# Editing a minibinder for a Ktedonobacterales helix-turn-helix protein

The target is a helix-turn-helix domain-containing protein from Ktedonobacterales.

Target sequence: MAANSTAAIEPTQRFFTIYEAAQILKVSQDTVRRMVRRGQLKCVVITEKIRRIPQEALNELAQKGMNDEKAW

Starting minibinder: SPVSEETVEKFEKDFLKYAEIARDLIKGSKNPTYDIVDVAYNVVDDLVPEEIADQFDRELNAFVEKNPGTPEEMIKKIKDFGKKFLRRMMQ

Here is the predicted structure of the unmutated complex.
Amino acid sequence: MAANSTAAIEPTQRFFTIYEAAQILKVSQDTVRRMVRRGQLKCVVITEKIRRIPQEALNELAQKGMNDEKAW
Amino acid sequence: SPVSEETVEKFEKDFLKYAEIARDLIKGSKNPTYDIVDVAYNVVDDLVPEEIADQFDRELNAFVEKNPGTPEEMIKKIKDFGKKFLRRMMQ
Repeated sequence: MAANSTAAIEPTQRFFTIYEAAQILKVSQDTVRRMVRRGQLKCVVITEKIRRIPQEALNELAQKGMNDEKAW
Repeated sequence: SPVSEETVEKFEKDFLKYAEIARDLIKGSKNPTYDIVDVAYNVVDDLVPEEIADQFDRELNAFVEKNPGTPEEMIKKIKDFGKKFLRRMMQ
């Protein structure tokens, strides 16, 4: 469990807020939201107005980045 | 302008509605403020063009970084912020 007022991301976490996904991807939240809007990053709707980014969506982006590095 | 006083009224109504629907999730969240931001963003995104919604997202996140509070305080602050933002977009 997180021991402070700023919750840490746990190593086994499977779903991420837009904020957490932005931190992981090292982009702004509005970049993450644009990616979701454009179908470039999948999300799960928890309520009608709250979304989470599944780990699998982040893994897909990481795998693409690794493949691009191997191409050079 | 794609934003009118009707837009402001609908934002306030829908934001408070969906924040209340998500009350238990927000109260149990690791970062309640960012769930409240998500509600506000998605309500605004349904009401205004993408460019305005993207500007709202950037300004709202800057606002919450400077203005922390309890979940209940943040709902009020973000409501007031969103109404002011939308009124500015009417101009």

Every structure here is a computed model, and every binding outcome is a prediction from those models rather than a measurement.

## Y18W

The starting design is our first template. Its Tyr18, in helix 1, lies against the target's Glu48 and Lys49 and hydrogen-bonds to Glu48. Does Y18W favour or disfavour complex formation?

The prediction disfavours it. Tryptophan rests on the same residues but loses the hydrogen bond, which suggests that the tyrosine hydroxyl matters more than a larger ring.

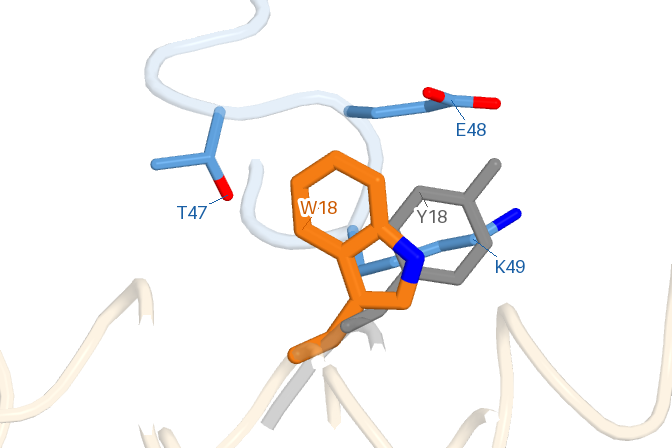
Y18W beside the target's Glu48 and Lys49, with the old side chain in gray, the new one in orange and target residues in blue. Throughout, dashed lines are the polar contacts of just the one model drawn; the description keeps to bonds found in a majority of the models.

## K30I/D38E/D54N

The binder's loop residue Lys30 grazes the target's Glu20. Asp38, in helix 2, pairs with target Arg33 and hydrogen-bonds to the Arg51 backbone, while Asp54, in helix 3, pairs with target Arg37. Does binding rise after K30I/D38E/D54N?

No, predicted binding falls. Glu38 adds a salt bridge to Arg51 and contact with target Ile50, but Ile30 makes no lasting contact, and Asn54 leaves Arg37 for target Asp30. The losses may outweigh the gains, though this candidate cannot separate the edits.

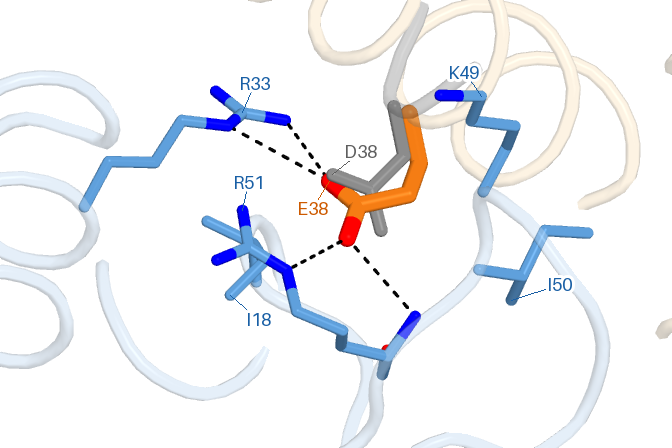
D38E among the target's Arg33, Ile50 and Arg51.

## N42D

Asn42, in the binder's helix 2, leans on the target's Lys49 and hydrogen-bonds to its backbone. Does N42D weaken or strengthen the association?

It weakens it in the model. Asp42 forms salt bridges with target Lys49 and Arg51, yet the backbone bond disappears, as does binder Asp38's bond to the Arg51 backbone. An amide can donate a hydrogen bond where a carboxylate cannot, and extra charge apparently does not compensate.

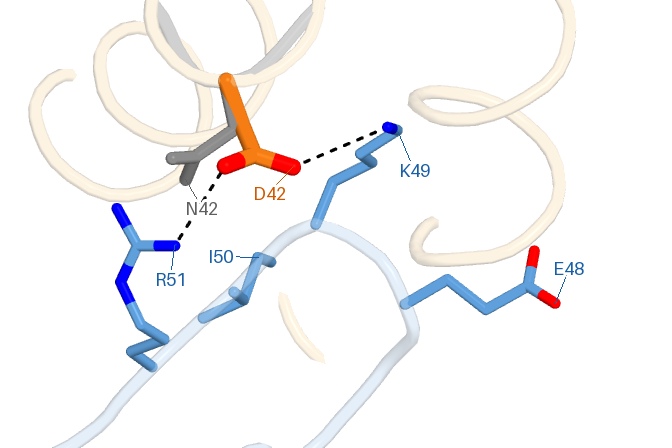
N42D next to the target's Lys49 and Arg51.

## L25F/K30N/D35Q

The binder's Leu25, in helix 1, nestles against target Ile46 and Ile50, and Lys30 skims Glu20. Asp35, in helix 2, touches Ile50 and pairs with target Arg52. Is the complex favoured by L25F/K30N/D35Q?

It is predicted to be disfavoured. Phe25 retains only Ile50, Asn30 has no stable partner, and Gln35 touches target Thr17 while reducing the Arg52 salt bridge to a hydrogen bond. Binder Val39 also loses its contacts. Poorer packing and lost charge could both contribute.

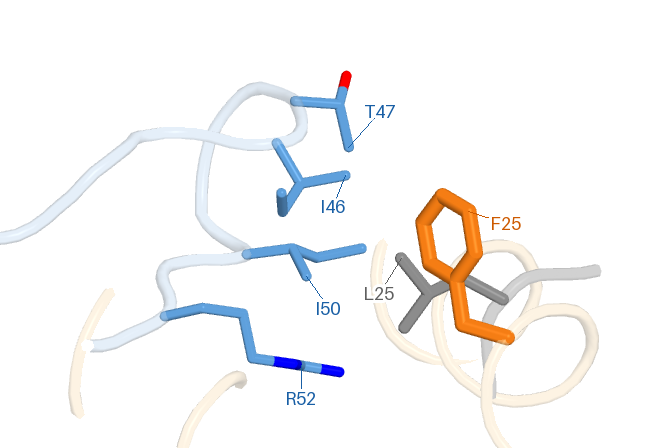
L25F near the target's Ile46 and Ile50.

## E50Q

Glu50, in the binder's helix 3, lies along the target's Arg37 and forms a salt bridge with it. Does E50Q raise binding?

No, computed binding drops. Gln50 still touches Arg37 and hydrogen-bonds to it, but several contacts slip in the binder's other helices. With the shape nearly unchanged, the missing negative charge is the likely cause.

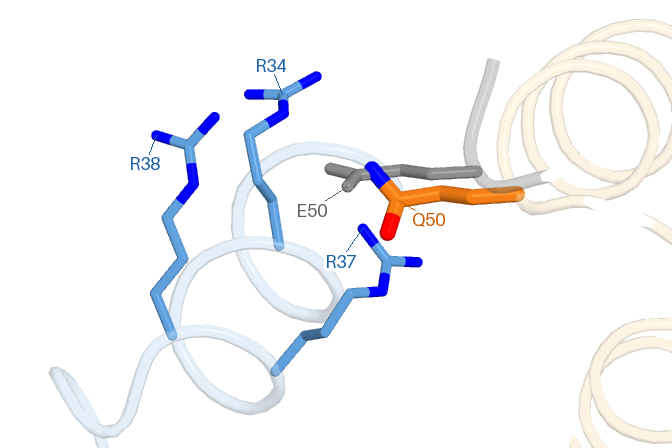
E50Q with the target's Arg34, Arg37 and Arg38.

## A53Y

The binder's Ala53, in helix 3, has no regular contact with the target. Does A53Y make the association weaker or stronger?

Weaker, the model says. Tyr53 reaches the target's Arg37, but binder Asp38 loses its hold on both Arg33 and the Arg51 backbone. The bulky ring may shift the partners enough to spoil more valuable interactions.

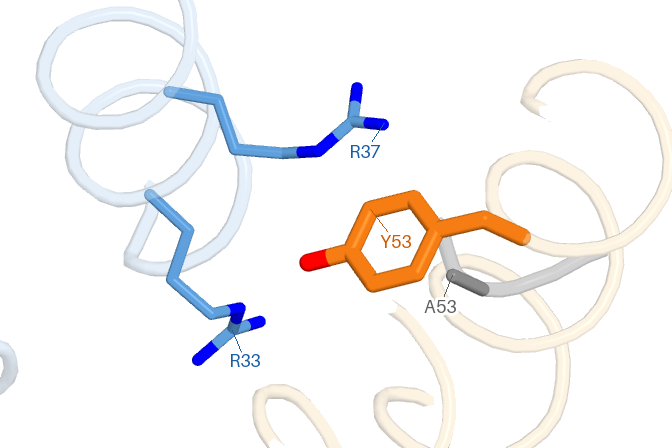
A53Y near the target's Arg33 and Arg37.

## D45E

Asp45, in the binder's helix 2, makes a salt bridge with the target's Arg37. Is complex formation favoured or disfavoured by D45E?

Disfavoured, by prediction. The longer acid switches to target Arg51, and binder Val39 loses touch with Lys49. Keeping the charge seems insufficient when it goes to a different partner.

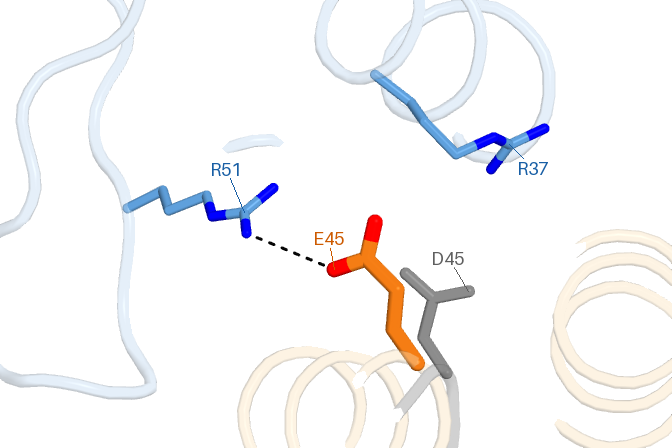
D45E with the target's Arg37 and Arg51.

## D45S

The template's Asp45 still pairs with the target's Arg37. Does binding go up with D45S?

No, it is expected to go down. Short, neutral serine makes no persistent contact. The rest of the interface holds, which points to the lost salt bridge itself.

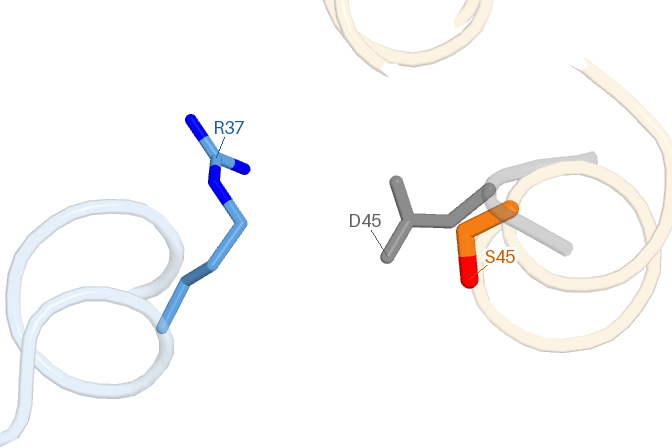
D45S opposite the target's Arg37.

## V37A

The binder's Val37, in helix 2, only brushes the target's Arg33. Does V37A weaken or strengthen the association?

The modelled association weakens. Ala37 loses that contact, and its neighbours rearrange: binder Asp38 gains target Ile18 but drops its backbone bond to Arg51, while Val39 leaves Lys49 and Ile50. Valine may help position the helix despite contributing little surface.

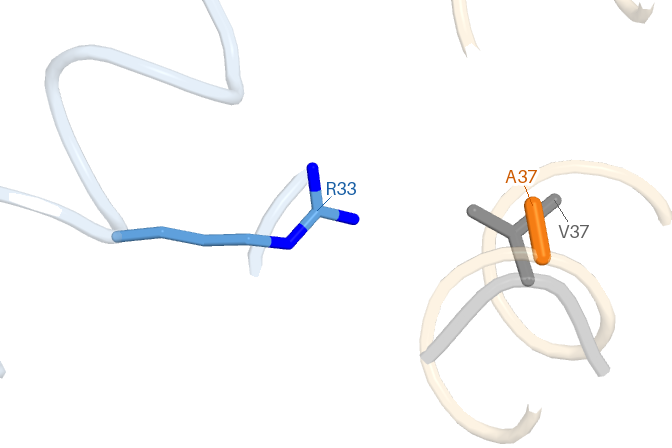
V37A beside the target's Arg33.

## D45W

This edit puts a large aromatic ring in place of binder Asp45, the salt-bridge partner of target Arg37. Does D45W favour the complex?

No, the computed complex is disfavoured. Trp45 lies against Arg37, but the ion pair is gone and other contacts loosen. Glutamate, serine and tryptophan all forfeit this salt bridge, the likeliest common reason for their results.

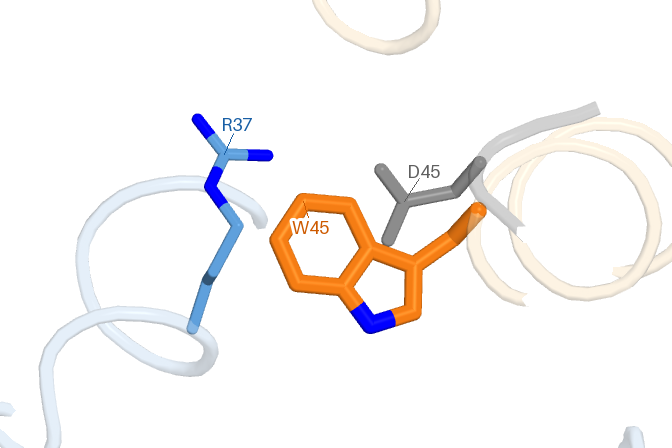
D45W alongside the target's Arg37.

## D38F

The binder's Asp38 links the target's Arg33 side chain and Arg51 backbone. Does binding rise after D38F?

No, predicted binding falls sharply. The model cannot place the binder with confidence, so there are no new contacts to interpret. Phenylalanine can make neither of the polar interactions, and its bulk may add to the problem.

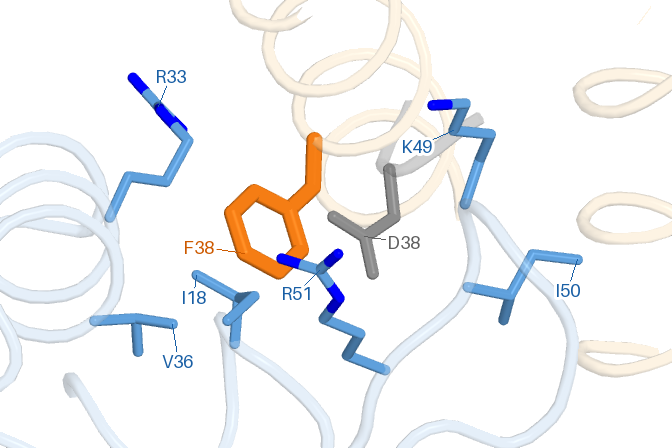
D38F with the target's Ile18, Arg33, Ile50 and Arg51.

## G28N/N31Y/D35E

The binder's Gly28, in helix 1, has no consistent target contact, and loop residue Asn31 just reaches target Glu20. Asp35 touches target Ile50 and pairs with Arg52. Does G28N/N31Y/D35E weaken or strengthen the association?

It is predicted to strengthen it, and this candidate becomes the template. Tyr31 settles against target Tyr19 and Glu20, Glu35 keeps Arg52 but leaves Ile50, and Asn28 has no steady partner. A few contacts lapse elsewhere, including Asp38's backbone bond to Arg51. The new aromatic packing is a plausible explanation, but no edit is tested alone.

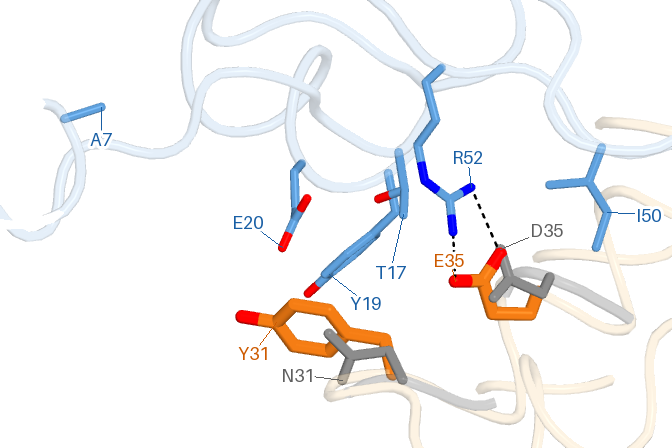
D35E and N31Y with the target's Tyr19, Glu20 and Arg52.

## L25E/Y34E/V39I

In the new template, Leu25 and helix 2's Val39 both touch the target's Ile50. Tyr34, also in helix 2, rests on target Tyr19 and Gln29. Is complex formation favoured by L25E/Y34E/V39I?

The model disfavours it. Glu25 stays on Ile50, Glu34 keeps Tyr19 and hydrogen-bonds to Gln29, and Ile39 merely grazes target Lys49. Binder Asn61 also loses its bond to Gln29. Acids may be poor substitutes for leucine and tyrosine on these uncharged surfaces, although the effects are entangled.

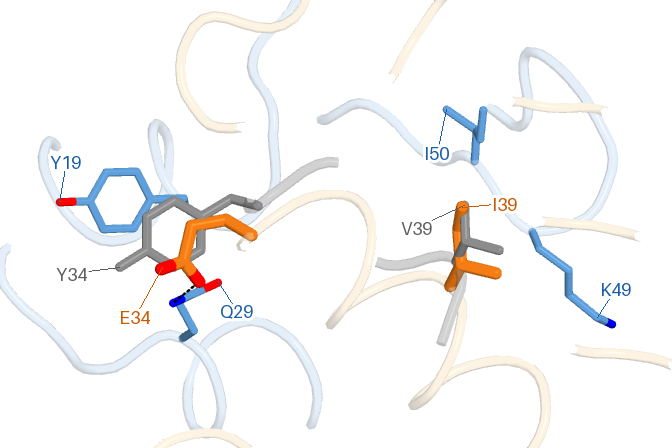
Y34E and V39I near the target's Tyr19, Gln29, Lys49 and Ile50.

## D38E

The template's Asp38 now holds only its salt bridge with the target's Arg33. Does binding rise with D38E alone?

Yes, predicted binding rises, and the edit joins the template. Glu38 bridges Arg33 and Arg51, touches Ile50 and restores the bond to the Arg51 backbone. Binder Asn42 gains a hydrogen bond to Arg51 too. The extra methylene probably supplies the reach. The same edit fared worse alongside K30I/D54N, so those companions or the older template may have masked its benefit.

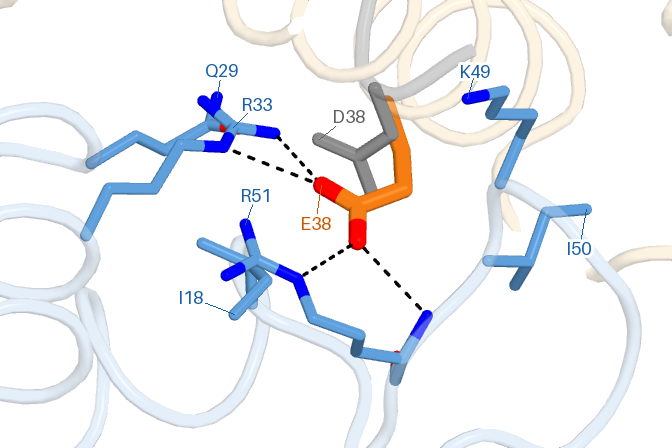
D38E amid the target's Arg33, Ile50 and Arg51.

## E38F/V39A/R58Q

The binder's Glu38 engages target Arg33, Ile50 and Arg51, and Val39 touches Ile50. Arg58, in helix 3, pairs with target Asp30 but sits near the like-charged Arg34. Does E38F/V39A/R58Q weaken or strengthen the association?

It greatly weakens the predicted association, and no reliable binding arrangement emerges. Phenylalanine at 38 did the same by itself on the starting design, making it the main suspect. The effects of the other edits remain unknown.

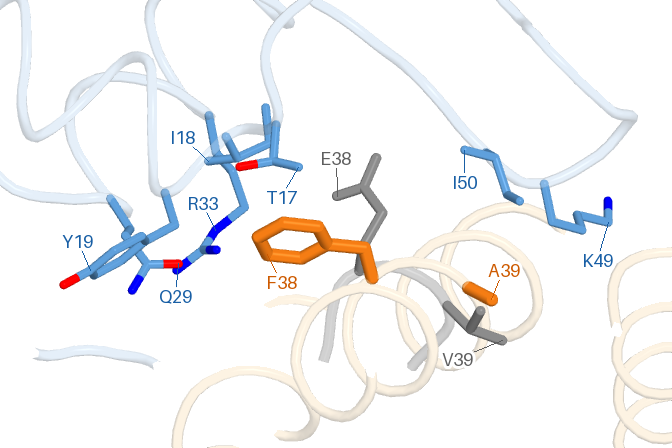
E38F and V39A with the target's Arg33, Lys49 and Ile50.

## V39I

The binder's Val39 sits against the target's Ile50. Is complex formation favoured or disfavoured by V39I alone?

Neither: the prediction is about the same, and the template keeps valine. Ile39 touches both Lys49 and Ile50, so there seems to be room for another carbon but little reward. This also hints that V39I was not the main liability in L25E/Y34E/V39I.

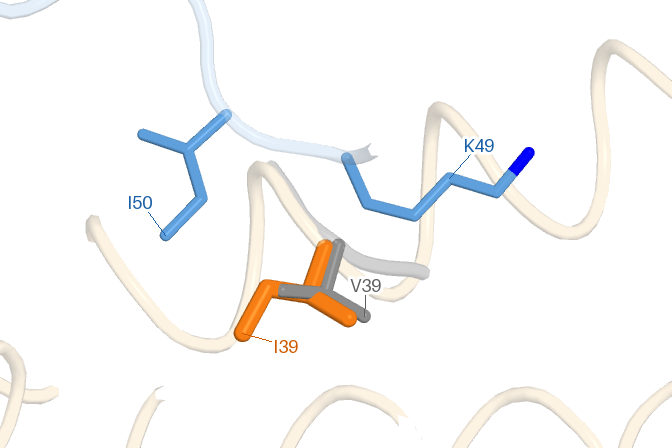
V39I beside the target's Lys49 and Ile50.

## N42Q

The template's Asn42 lies against target Lys49 and hydrogen-bonds to its backbone and to Arg51. Does binding rise after N42Q?

No, it falls in the model. Gln42 touches both residues but hydrogen-bonds to neither. Like aspartate, it loses the bond to the Lys49 backbone, suggesting that this site needs asparagine's length as well as its amide.

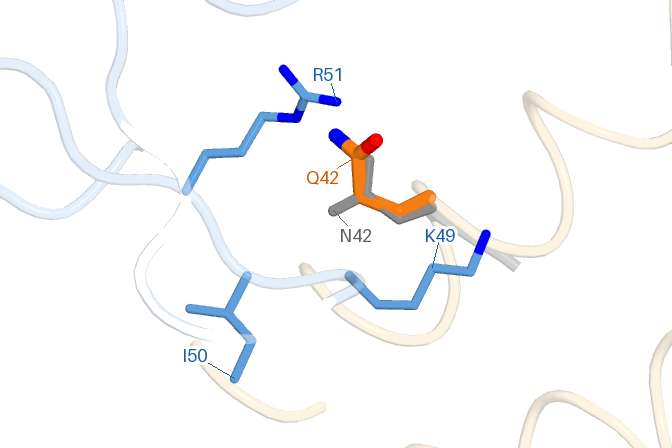
N42Q near the target's Lys49, Ile50 and Arg51.

## E38M

The binder's Glu38 spans the target's Arg33 and Arg51 while touching Ile50. Does E38M weaken or strengthen the association?

The computed association is much weaker, and the binder's placement becomes uncertain. Methionine is flexible and roughly glutamate's size, so bulk is an unlikely explanation. What it shares with phenylalanine is the absence of a carboxylate.

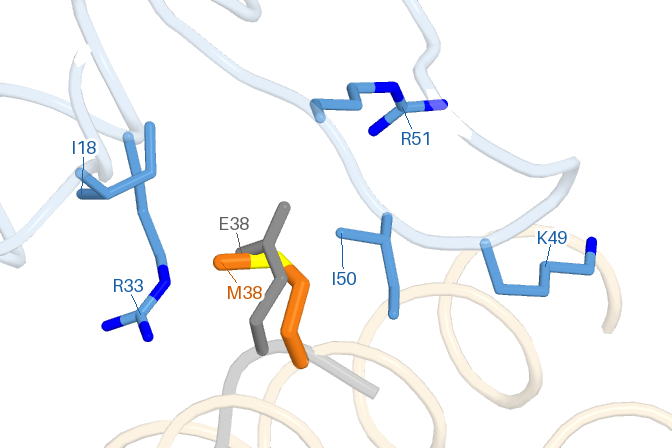
E38M among the target's Arg33, Ile50 and Arg51.

## What this target wants

The best design carries G28N/N31Y/D35E/D38E. It is predicted to bind far better than the start, with a confidently modelled interface.

Final sequence: SPVSEETVEKFEKDFLKYAEIARDLIKNSKYPTYEIVEVAYNVVDDLVPEEIADQFDRELNAFVEKNPGTPEEMIKKIKDFGKKFLRRMMQ

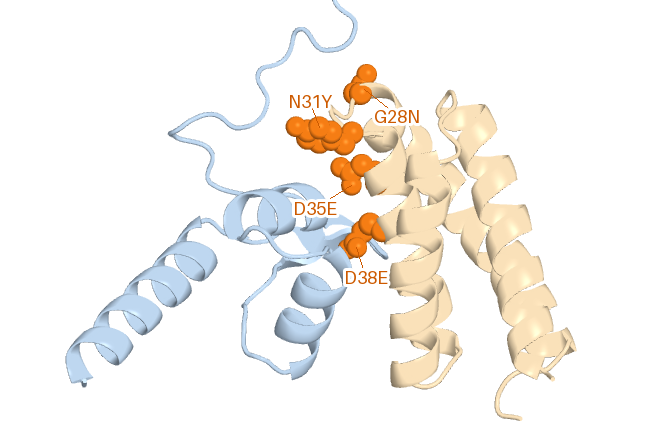
The final complex, with the target in pale blue, the binder in pale orange and side chains that differ from the start as orange spheres.

The predictions favour acids placed precisely against the target's basic residues. Binder position 38 is the most sensitive of those tested, and does best with a glutamate reaching Arg33 and Arg51. Asp45 and Glu50 should keep their salt bridges to target Arg37. In the final model, binder Glu35, Asp46, Asp54 and Asp57 extend the pattern, pairing with Arg52, Lys49, Arg37 and Arg33 respectively.

Elsewhere, the models favour particular neutral side chains: asparagine at binder position 42 for the target's Lys49 backbone, tyrosine over tryptophan at 18, and valine or isoleucine at 39 against Ile50. Binder Leu25 on Ile50, and Tyr31 and Tyr34 on target Tyr19, supply further packing, though they are tested only in combinations.

The predictions argue most strongly against a hydrophobic residue at binder position 38. They also discourage neutralising the acids facing Arg37, trimming binder Val37 to alanine, putting a large ring at 53, and trading Asn42's backbone hydrogen bond for extra charge or length.